# Tuning a nanobody against an ArsR/SmtB family transcription factor

The target is an ArsR/SmtB family transcription factor from Roseibium: MIENDIFRALADPTRRSIFEKLANGGKNASELRQGMEISQPAMSQHLAILRKAQLVREERQGRFVNYSVDPKGVTHIAQWFAKYRAFWPARVEALKDLLKEMDQ

The starting nanobody, numbered sequentially like the target: QVQLVESGGGLVQAGGSLRLSCAVSGRTFSNANMGWFRQAPGKEREFVATILQSIRLTLYADSVKGRFTISRDTAKNMVFLQMNSLKIEDTALYYCAVAPSGSILEWFLAFDELYWGQGTQVTVSS

Co-folded model of the target and the binder:
């Protein structure tokens, strides 16, 4: 299921950071690695996982590959939250109430 | 400091149209994600439409696709919802919301961190 791929891909903090960096504009792998202490093979593996989950897409620009957020993955996220938020009103409200009581 | 004021609601016959406006003041949100939600009596607040500004993506709930159009005037710090072919089940209090950042994940996960308006009532009659 694509939902499982999406949640598995986003469970890793590094992949969440990569996804949000791309949400601010398309980048090649070298640009993504700037400010991140990960190897080129590790970045390639993260990008492959994100691409399989339909969260990231690639486009060849000459000899470089440009990565950007894939609307298909974002659409699946939006549909999932719209669907399951309606199923969890009591759970969400109960959690909010508990947190307010603890955060005096 | 930050205020959202919705307007443009009212009573309309089924098949009619309305245009909602949301004026955002107190802070400029050049790259913020924005959207519309609605809440019918006795129901949970539900997603209607969003603009994910940083990736120029517009998303709609399945129930409103093809009938509603979200748009934005960034210079005026406003967001709009054009509602066509209105149905009785569209009756609800409509809220606009804006995120404090351009993060896609925060828009979906940090619901309590969003700025919300007070809502504008849309009532669709037969």
């Amino acid at each position: 299921m694509i939902e499982n791929d999406i949640f598995r891909a986003l469970a890793d903090p590094t992949r969440r950071s990569i996804f949000e960096k791309l949400a601010n504009g398309g980048k090649n792998a070298s640009e993504l690695r700037q400010g991140m202490e990960i190897s080129q093979p590790a970045m390639s593996q993260h990008l492959a996982i994100l691409r399989k989950a339909q969260l990231v897409r690639e486009e060849r620009q000459g000899r470089f590959v440009n990565y950007s957020v894939d609307p298909k993955g974002v659409t699946h996220i939006a549909q999932w939250f719209a669907k399951y938020r309606a199923f969890w009103p009591a759970r969400v409200e109960a959690l909010k109430d508990l947190l307010k009581e603890m955060d005096q | 400091q930050v205020q959202l004021v919705e307007s443009g609601g009212g009573l309309v016959q089924a098949g009619g149209s309305l245009r909602l406006s949301c004026a955002v003041s107190g802070r400029t949100f050049s790259n913020a994600n924005m959207g519309w939600f609605r809440q019918a009596p006795g129901k949970e607040r539900e997603f209607v439409a969003t603009i994910l500004q940083s990736i120029r993506l517009t998303l709609y709930a399945d129930s409103v696709k093809g009938r509603f159009t979200i748009s934005r005037d960034t210079a005026k710090n406003m967001v709009f919802l054009q509602m066509n072919s209105l149905k009785i089940e569209d009756t609800a209090l409509y809220y606009c919301a804006v995120a404090p950042s351009g993060s896609i994940l925060e828009w979906f996960l940090a619901f309590d961190e969003l700025y919300w308006g007070q809502g504008t009532q849309v009532t669709v009659s037969s």

All structures and binding outcomes here are computed predictions, not laboratory measurements.

1. The first mutant changes the binder's N to S at position 31 (CDR1) and L to F at position 105 (CDR3). N31 grazes target N24, while L105 rests against target R16, F19 and E20, its backbone hydrogen bonding to E20. The mutant is predicted to bind far less tightly than the starting design, our baseline. No reliable pose emerges. A rigid ring may fit poorly where leucine sits, though N31S could contribute.

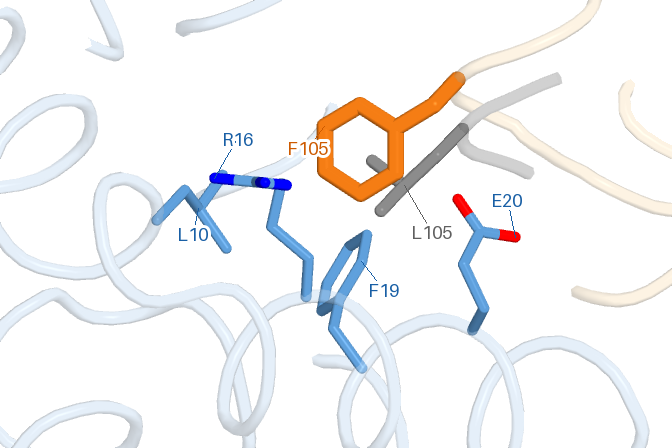
L to F at position 105 near target L10, R16, F19 and E20, with the old side chain gray, the new one orange and target residues blue. Only one of the repeated predictions is pictured each time, with dashes for its possible hydrogen bonds; the text goes by what most predictions agree on, which may be fewer bonds.

2. Next come L to Y at position 105, beside target F19 and E20, and F to D at position 111, a CDR3 residue that brushes target R85. Against the baseline, this mutant loses heavily on predicted affinity. Its placement is uncertain. Another ring at 105 may crowd the site, or losing the ring at 111 may hurt.

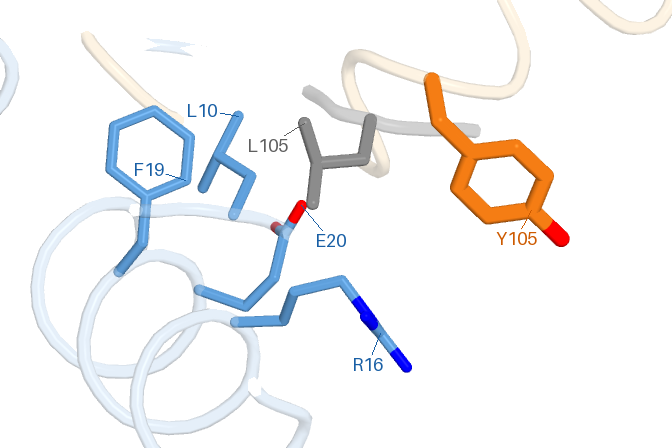
L to Y at position 105, overlaid on the baseline pose near target L10, R16, F19 and E20.

3. This mutant has S to T at position 54 (CDR2) and L to E at position 109 (CDR3). S54 hydrogen bonds to the backbone of target A23, and L109 leans on target F81. Following these substitutions, the modelled complex is much less stable, with no dependable pose. Placing a charge against a hydrophobic ring is a plausible cause, although threonine is not tested alone.

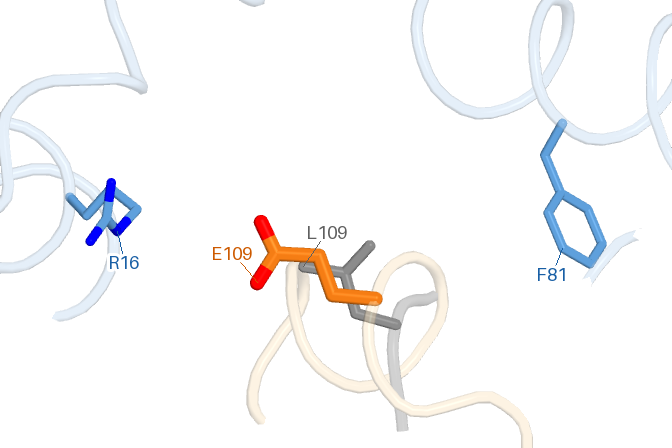
L to E at position 109, with target R16 and F81.

4. Consider S to W at position 54, which bonds to target A23, with F to D at position 111, near target R85. Predicted affinity falls far below the baseline's, and the binder finds no convincing position. Tryptophan may be too large for 54. Aspartate at 111 has now featured in two steep losses, despite the opposite charge nearby.

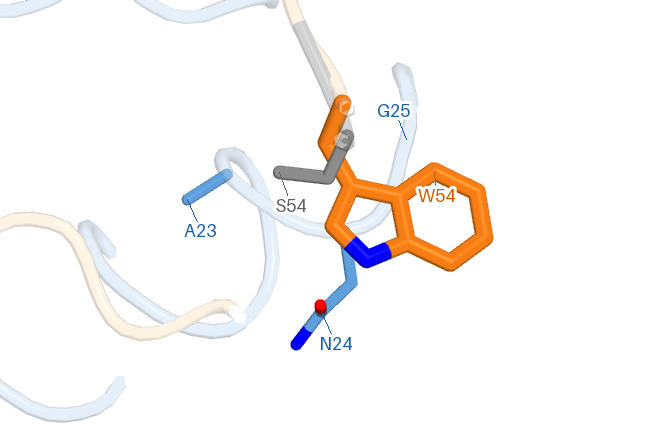
S to W at position 54, with target A23, N24 and G25.

5. In CDR3, we have S to P at position 103 and I to V at position 104. S103 hydrogen bonds to target E20, as does the backbone of I104, whose side chain meets target F19 and A23. We'd expect weaker binding than the baseline's. Proline touches E20 but cannot donate a hydrogen bond, and the shorter valine keeps F19 and the backbone bond but loses A23. Either loss could matter.

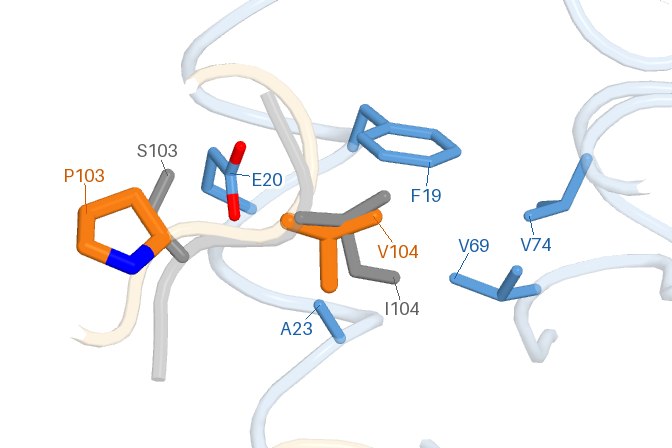
S to P at position 103 and I to V at position 104, with target F19, E20, A23, V69 and V74.

6. Here I to R at position 55 (CDR2) accompanies L to F at position 105. I55 nestles against target A23 and V69, and L105 against target R16, F19 and E20. With these applied, the modelled association should weaken sharply. No trustworthy pose is found. Arginine seems ill suited to a nonpolar patch, and every mutant with a ring at 105 has fared badly, though always alongside another substitution.

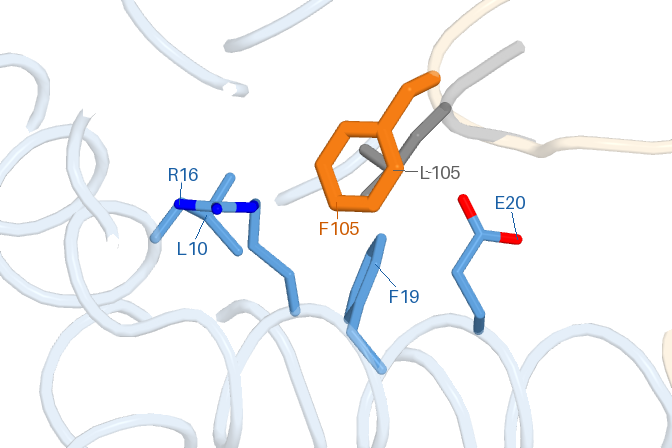
L to F at position 105, with target L10, R16, F19 and E20.

7. Now take S to N at position 54, which bonds to target A23, and F to W at position 111, which skims target R85. This mutant is predicted to bind more tightly and becomes the baseline. N54 both touches and hydrogen bonds to target N24, while W111 lies against R85. An amide is a natural partner for another amide, and a broad indole suits arginine's flat, charged end, so both may help.

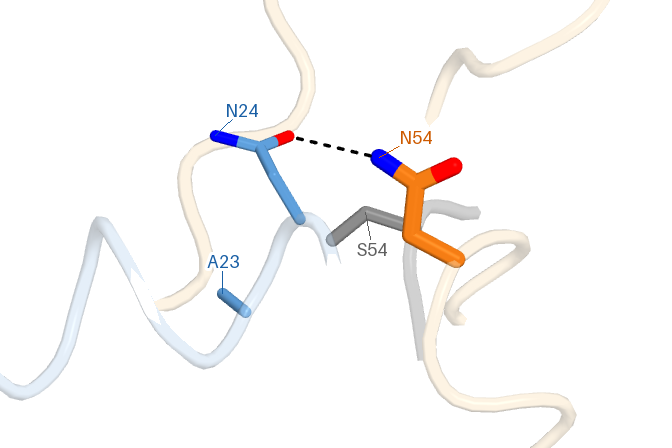
S to N at position 54, with target A23 and N24.

8. The substitutions are L to D at position 52 (CDR2) and L to F at position 109. L52 just reaches target V74. In this baseline, L109 contacts target F81, L95 and L99, and its backbone hydrogen bonds to target R85. The mutant loses badly on predicted affinity and has no credible pose. Aspartate may be costly beside valine, or the ring may not fit leucine's niche.

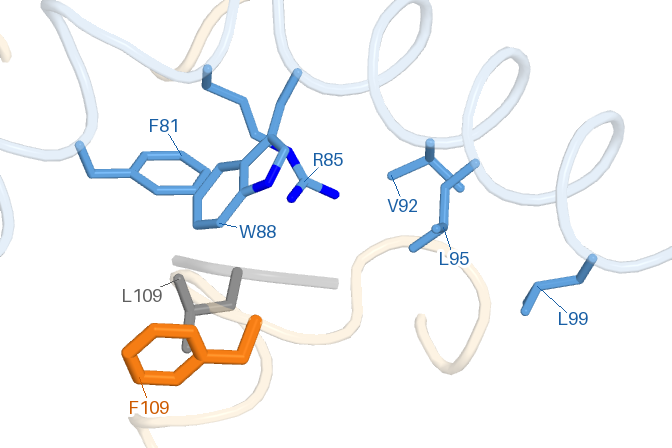
L to F at position 109, with target F81, R85, W88, V92, L95 and L99.

9. This CDR3 pair is E to G at position 106 and L to Y at position 114. E106 sits near target D103, another negative charge, and L114 has no lasting target contact. The modelled complex is about equally stable, so the baseline stays. The pose shifts, with G106 grazing target E20 and Y114 grazing target F87. Binder I104 loses target V69 and W111 loses target R85, perhaps offsetting any relief from repulsion.

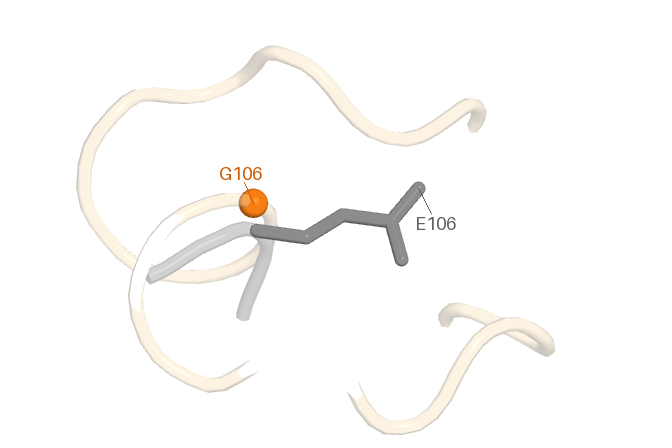
E to G at position 106, with no target residue close enough to draw.

10. Consider A to G at position 99 and A to L at position 110, both in CDR3. A99 makes no consistent target contact, and A110 lightly touches target R85 and K96. Predicted affinity is essentially unchanged, and neither substitution is kept. G99 stays clear of the target, while L110 reaches target K96, L99 and K100. The contacts don't explain why this added packing brings no gain.

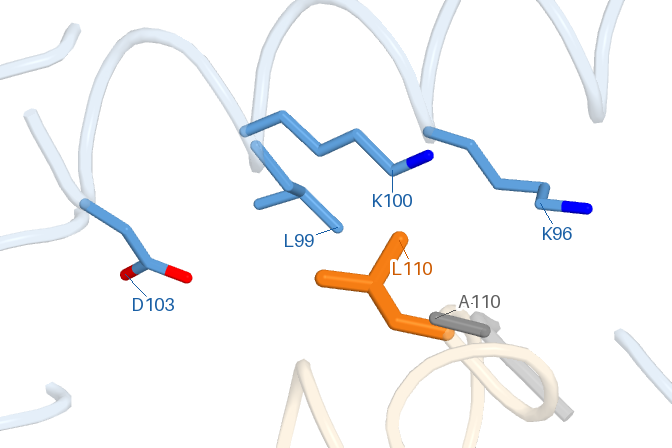
A to L at position 110, with target K96, L99, K100 and D103.

11. A to L at position 110, near target R85 and K96, now joins L to Y at position 114, which has no regular target partner. We'd expect binding to be weaker than the baseline's. L110 meets K96, Y114 finds no stable contact, and binder I104 loses target V69. That loss occurs in both mutants carrying Y114, hinting that tyrosine disturbs the loop.

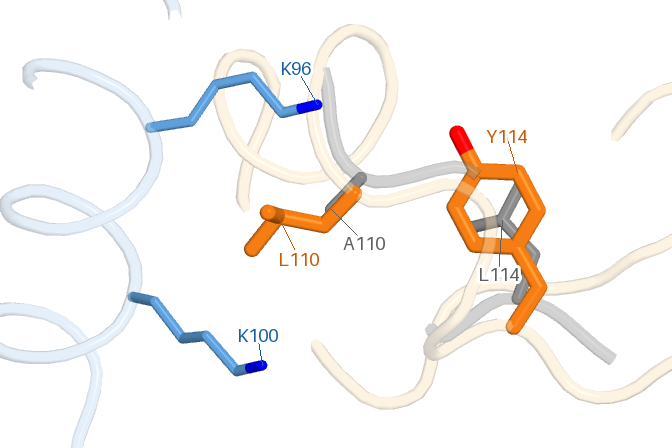
A to L at position 110 and L to Y at position 114, with target K96 and K100.

12. This mutant combines L to F at position 52, on the fringe of target V74, with A to L at position 110, on the fringe of target R85 and K96. Modelled binding should strengthen, making this the new baseline. F52 settles onto V74, L110 lies along target K96 and K100, and binder L105 gains target I77. Since L110 brought no gain with other partners, the ring filling space beside V74 is the likelier driver, though the two may cooperate.

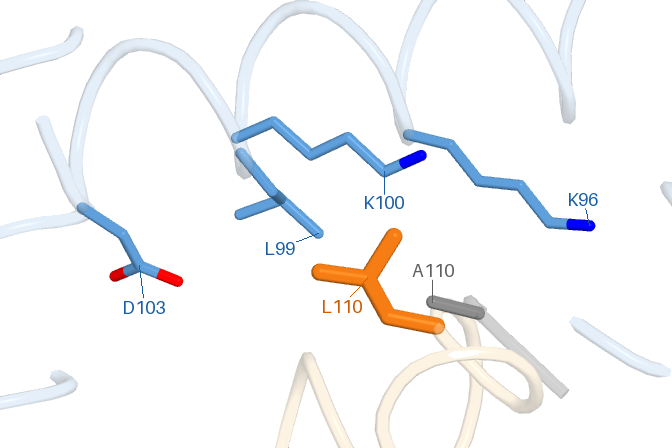
A to L at position 110, with target K96, L99, K100 and D103.

13. Next are S to G at position 103, which hydrogen bonds to target E20, and E to Y at position 113, a CDR3 residue at the edge of target K100. The mutant is predicted to bind far less tightly than the baseline, and its pose is unresolved. Like proline earlier, glycine lacks serine's hydroxyl, which suggests that bond matters. Removing a negative charge near lysine could also hurt.

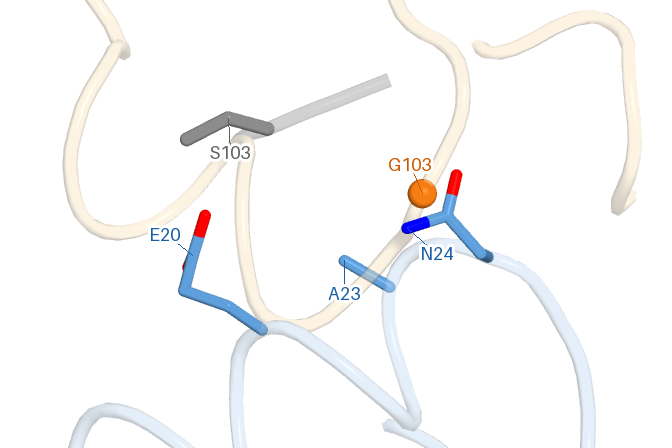
S to G at position 103, overlaid on the baseline pose near target E20, A23 and N24.

14. We revisit A to G at position 99, which has no persistent target contact, and E to G at position 106, close to target D103. This mutant wins on predicted affinity and becomes the baseline. G99 still lacks a partner, and G106 only brushes target E20. Relief of charge repulsion is a reasonable explanation, and the glycines may also relax the loop. Each appeared earlier in a tie, so context evidently matters.

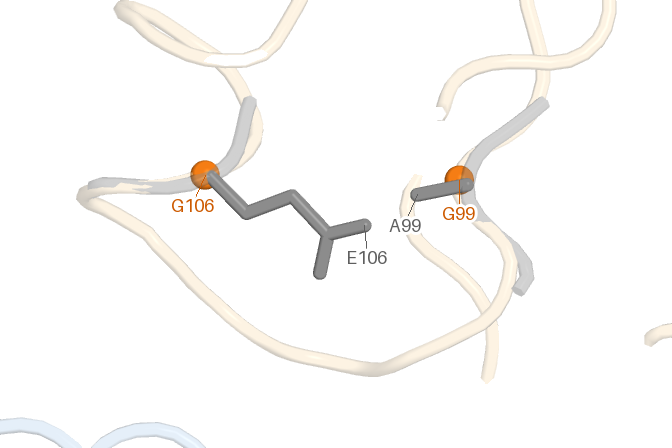
A to G at position 99 and E to G at position 106, with no target residue close enough to draw.

15. Here the substitutions are G to V at position 106, which grazes target E20, and D to Y at position 112, a CDR3 residue forming a salt bridge with target K100. The modelled complex is far less stable than the baseline's. V106 has no firm contact, and Y112 trades the bridge for packing on target V92. Binder N54 switches to the backbone of target A23 and N24, and binder S101 bonds to N24, but binder F47 and I55 lose target A78 and A23, respectively. The missing bridge may be responsible, or valine may strain the loop.

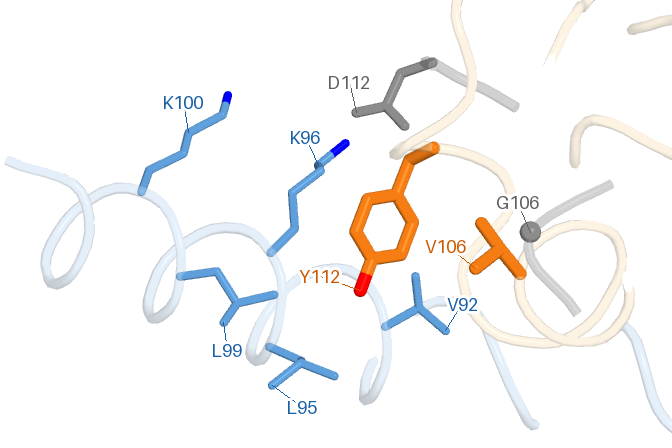
G to V at position 106 and D to Y at position 112, with target V92, L95, K96, L99 and K100.

16. Consider I to P at position 55 and L to I at position 57, both in CDR2. I55 contacts target A23 and V69, and L57 contacts target P71 and V74. Predicted affinity is lowered, so the baseline stands. Both new residues touch P71 and V74, and P55 keeps V69 but leaves A23. Binder N54 moves from target N24 to A23, and the backbone of binder G102 bonds to N24. Framework residues F47 and D62 lose target A78 and Q79, suggesting that an altered CDR2 reseats the binder.

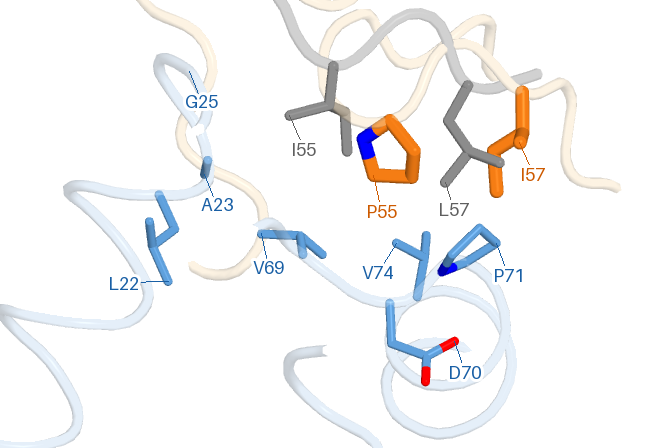
I to P at position 55 and L to I at position 57, with target L22, A23, G25, V69, D70, P71 and V74.

The best design overall is mutant 14, which has a confidently modelled interface and is predicted to bind far better than the start. It carries F52, N54, G99, G106, L110 and W111: QVQLVESGGGLVQAGGSLRLSCAVSGRTFSNANMGWFRQAPGKEREFVATIFQNIRLTLYADSVKGRFTISRDTAKNMVFLQMNSLKIEDTALYYCAVGPSGSILGWFLLWDELYWGQGTQVTVSS

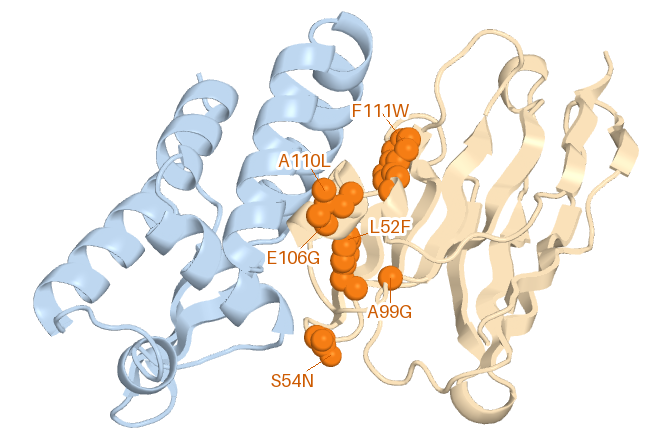
The final complex, with the target pale blue, the binder pale orange and side chains that differ from the start as orange spheres.

The predictions favor a largely hydrophobic interface. In CDR3, binder I104, L105, F108 and L109 cover target F19, V74, I77, F81, L95 and L99, with leucine preferred at 105 and 109. In CDR2, binder F52, I55, L57 and L59 cover the patch around target V69, P71 and V74. From the framework, F47 rests on target A78 and D62 bonds to target Q79.

Around that core, they favor a hydroxyl at binder position 103 for target E20, an amide at 54 for target N24, a large aromatic at 111 for target R85, and an acid at 112 for target K100. Glycine suits 106, while leucine at 110 and glycine at 99 accompany gains only in some combinations.

They disfavor rings at binder positions 105 and 109, charges at 52, 55, 109 and 111, proline at 55 or 103, and giving up the polar contacts at 103 and 112. Because every substitution came in a pair, these preferences for individual positions remain inferences.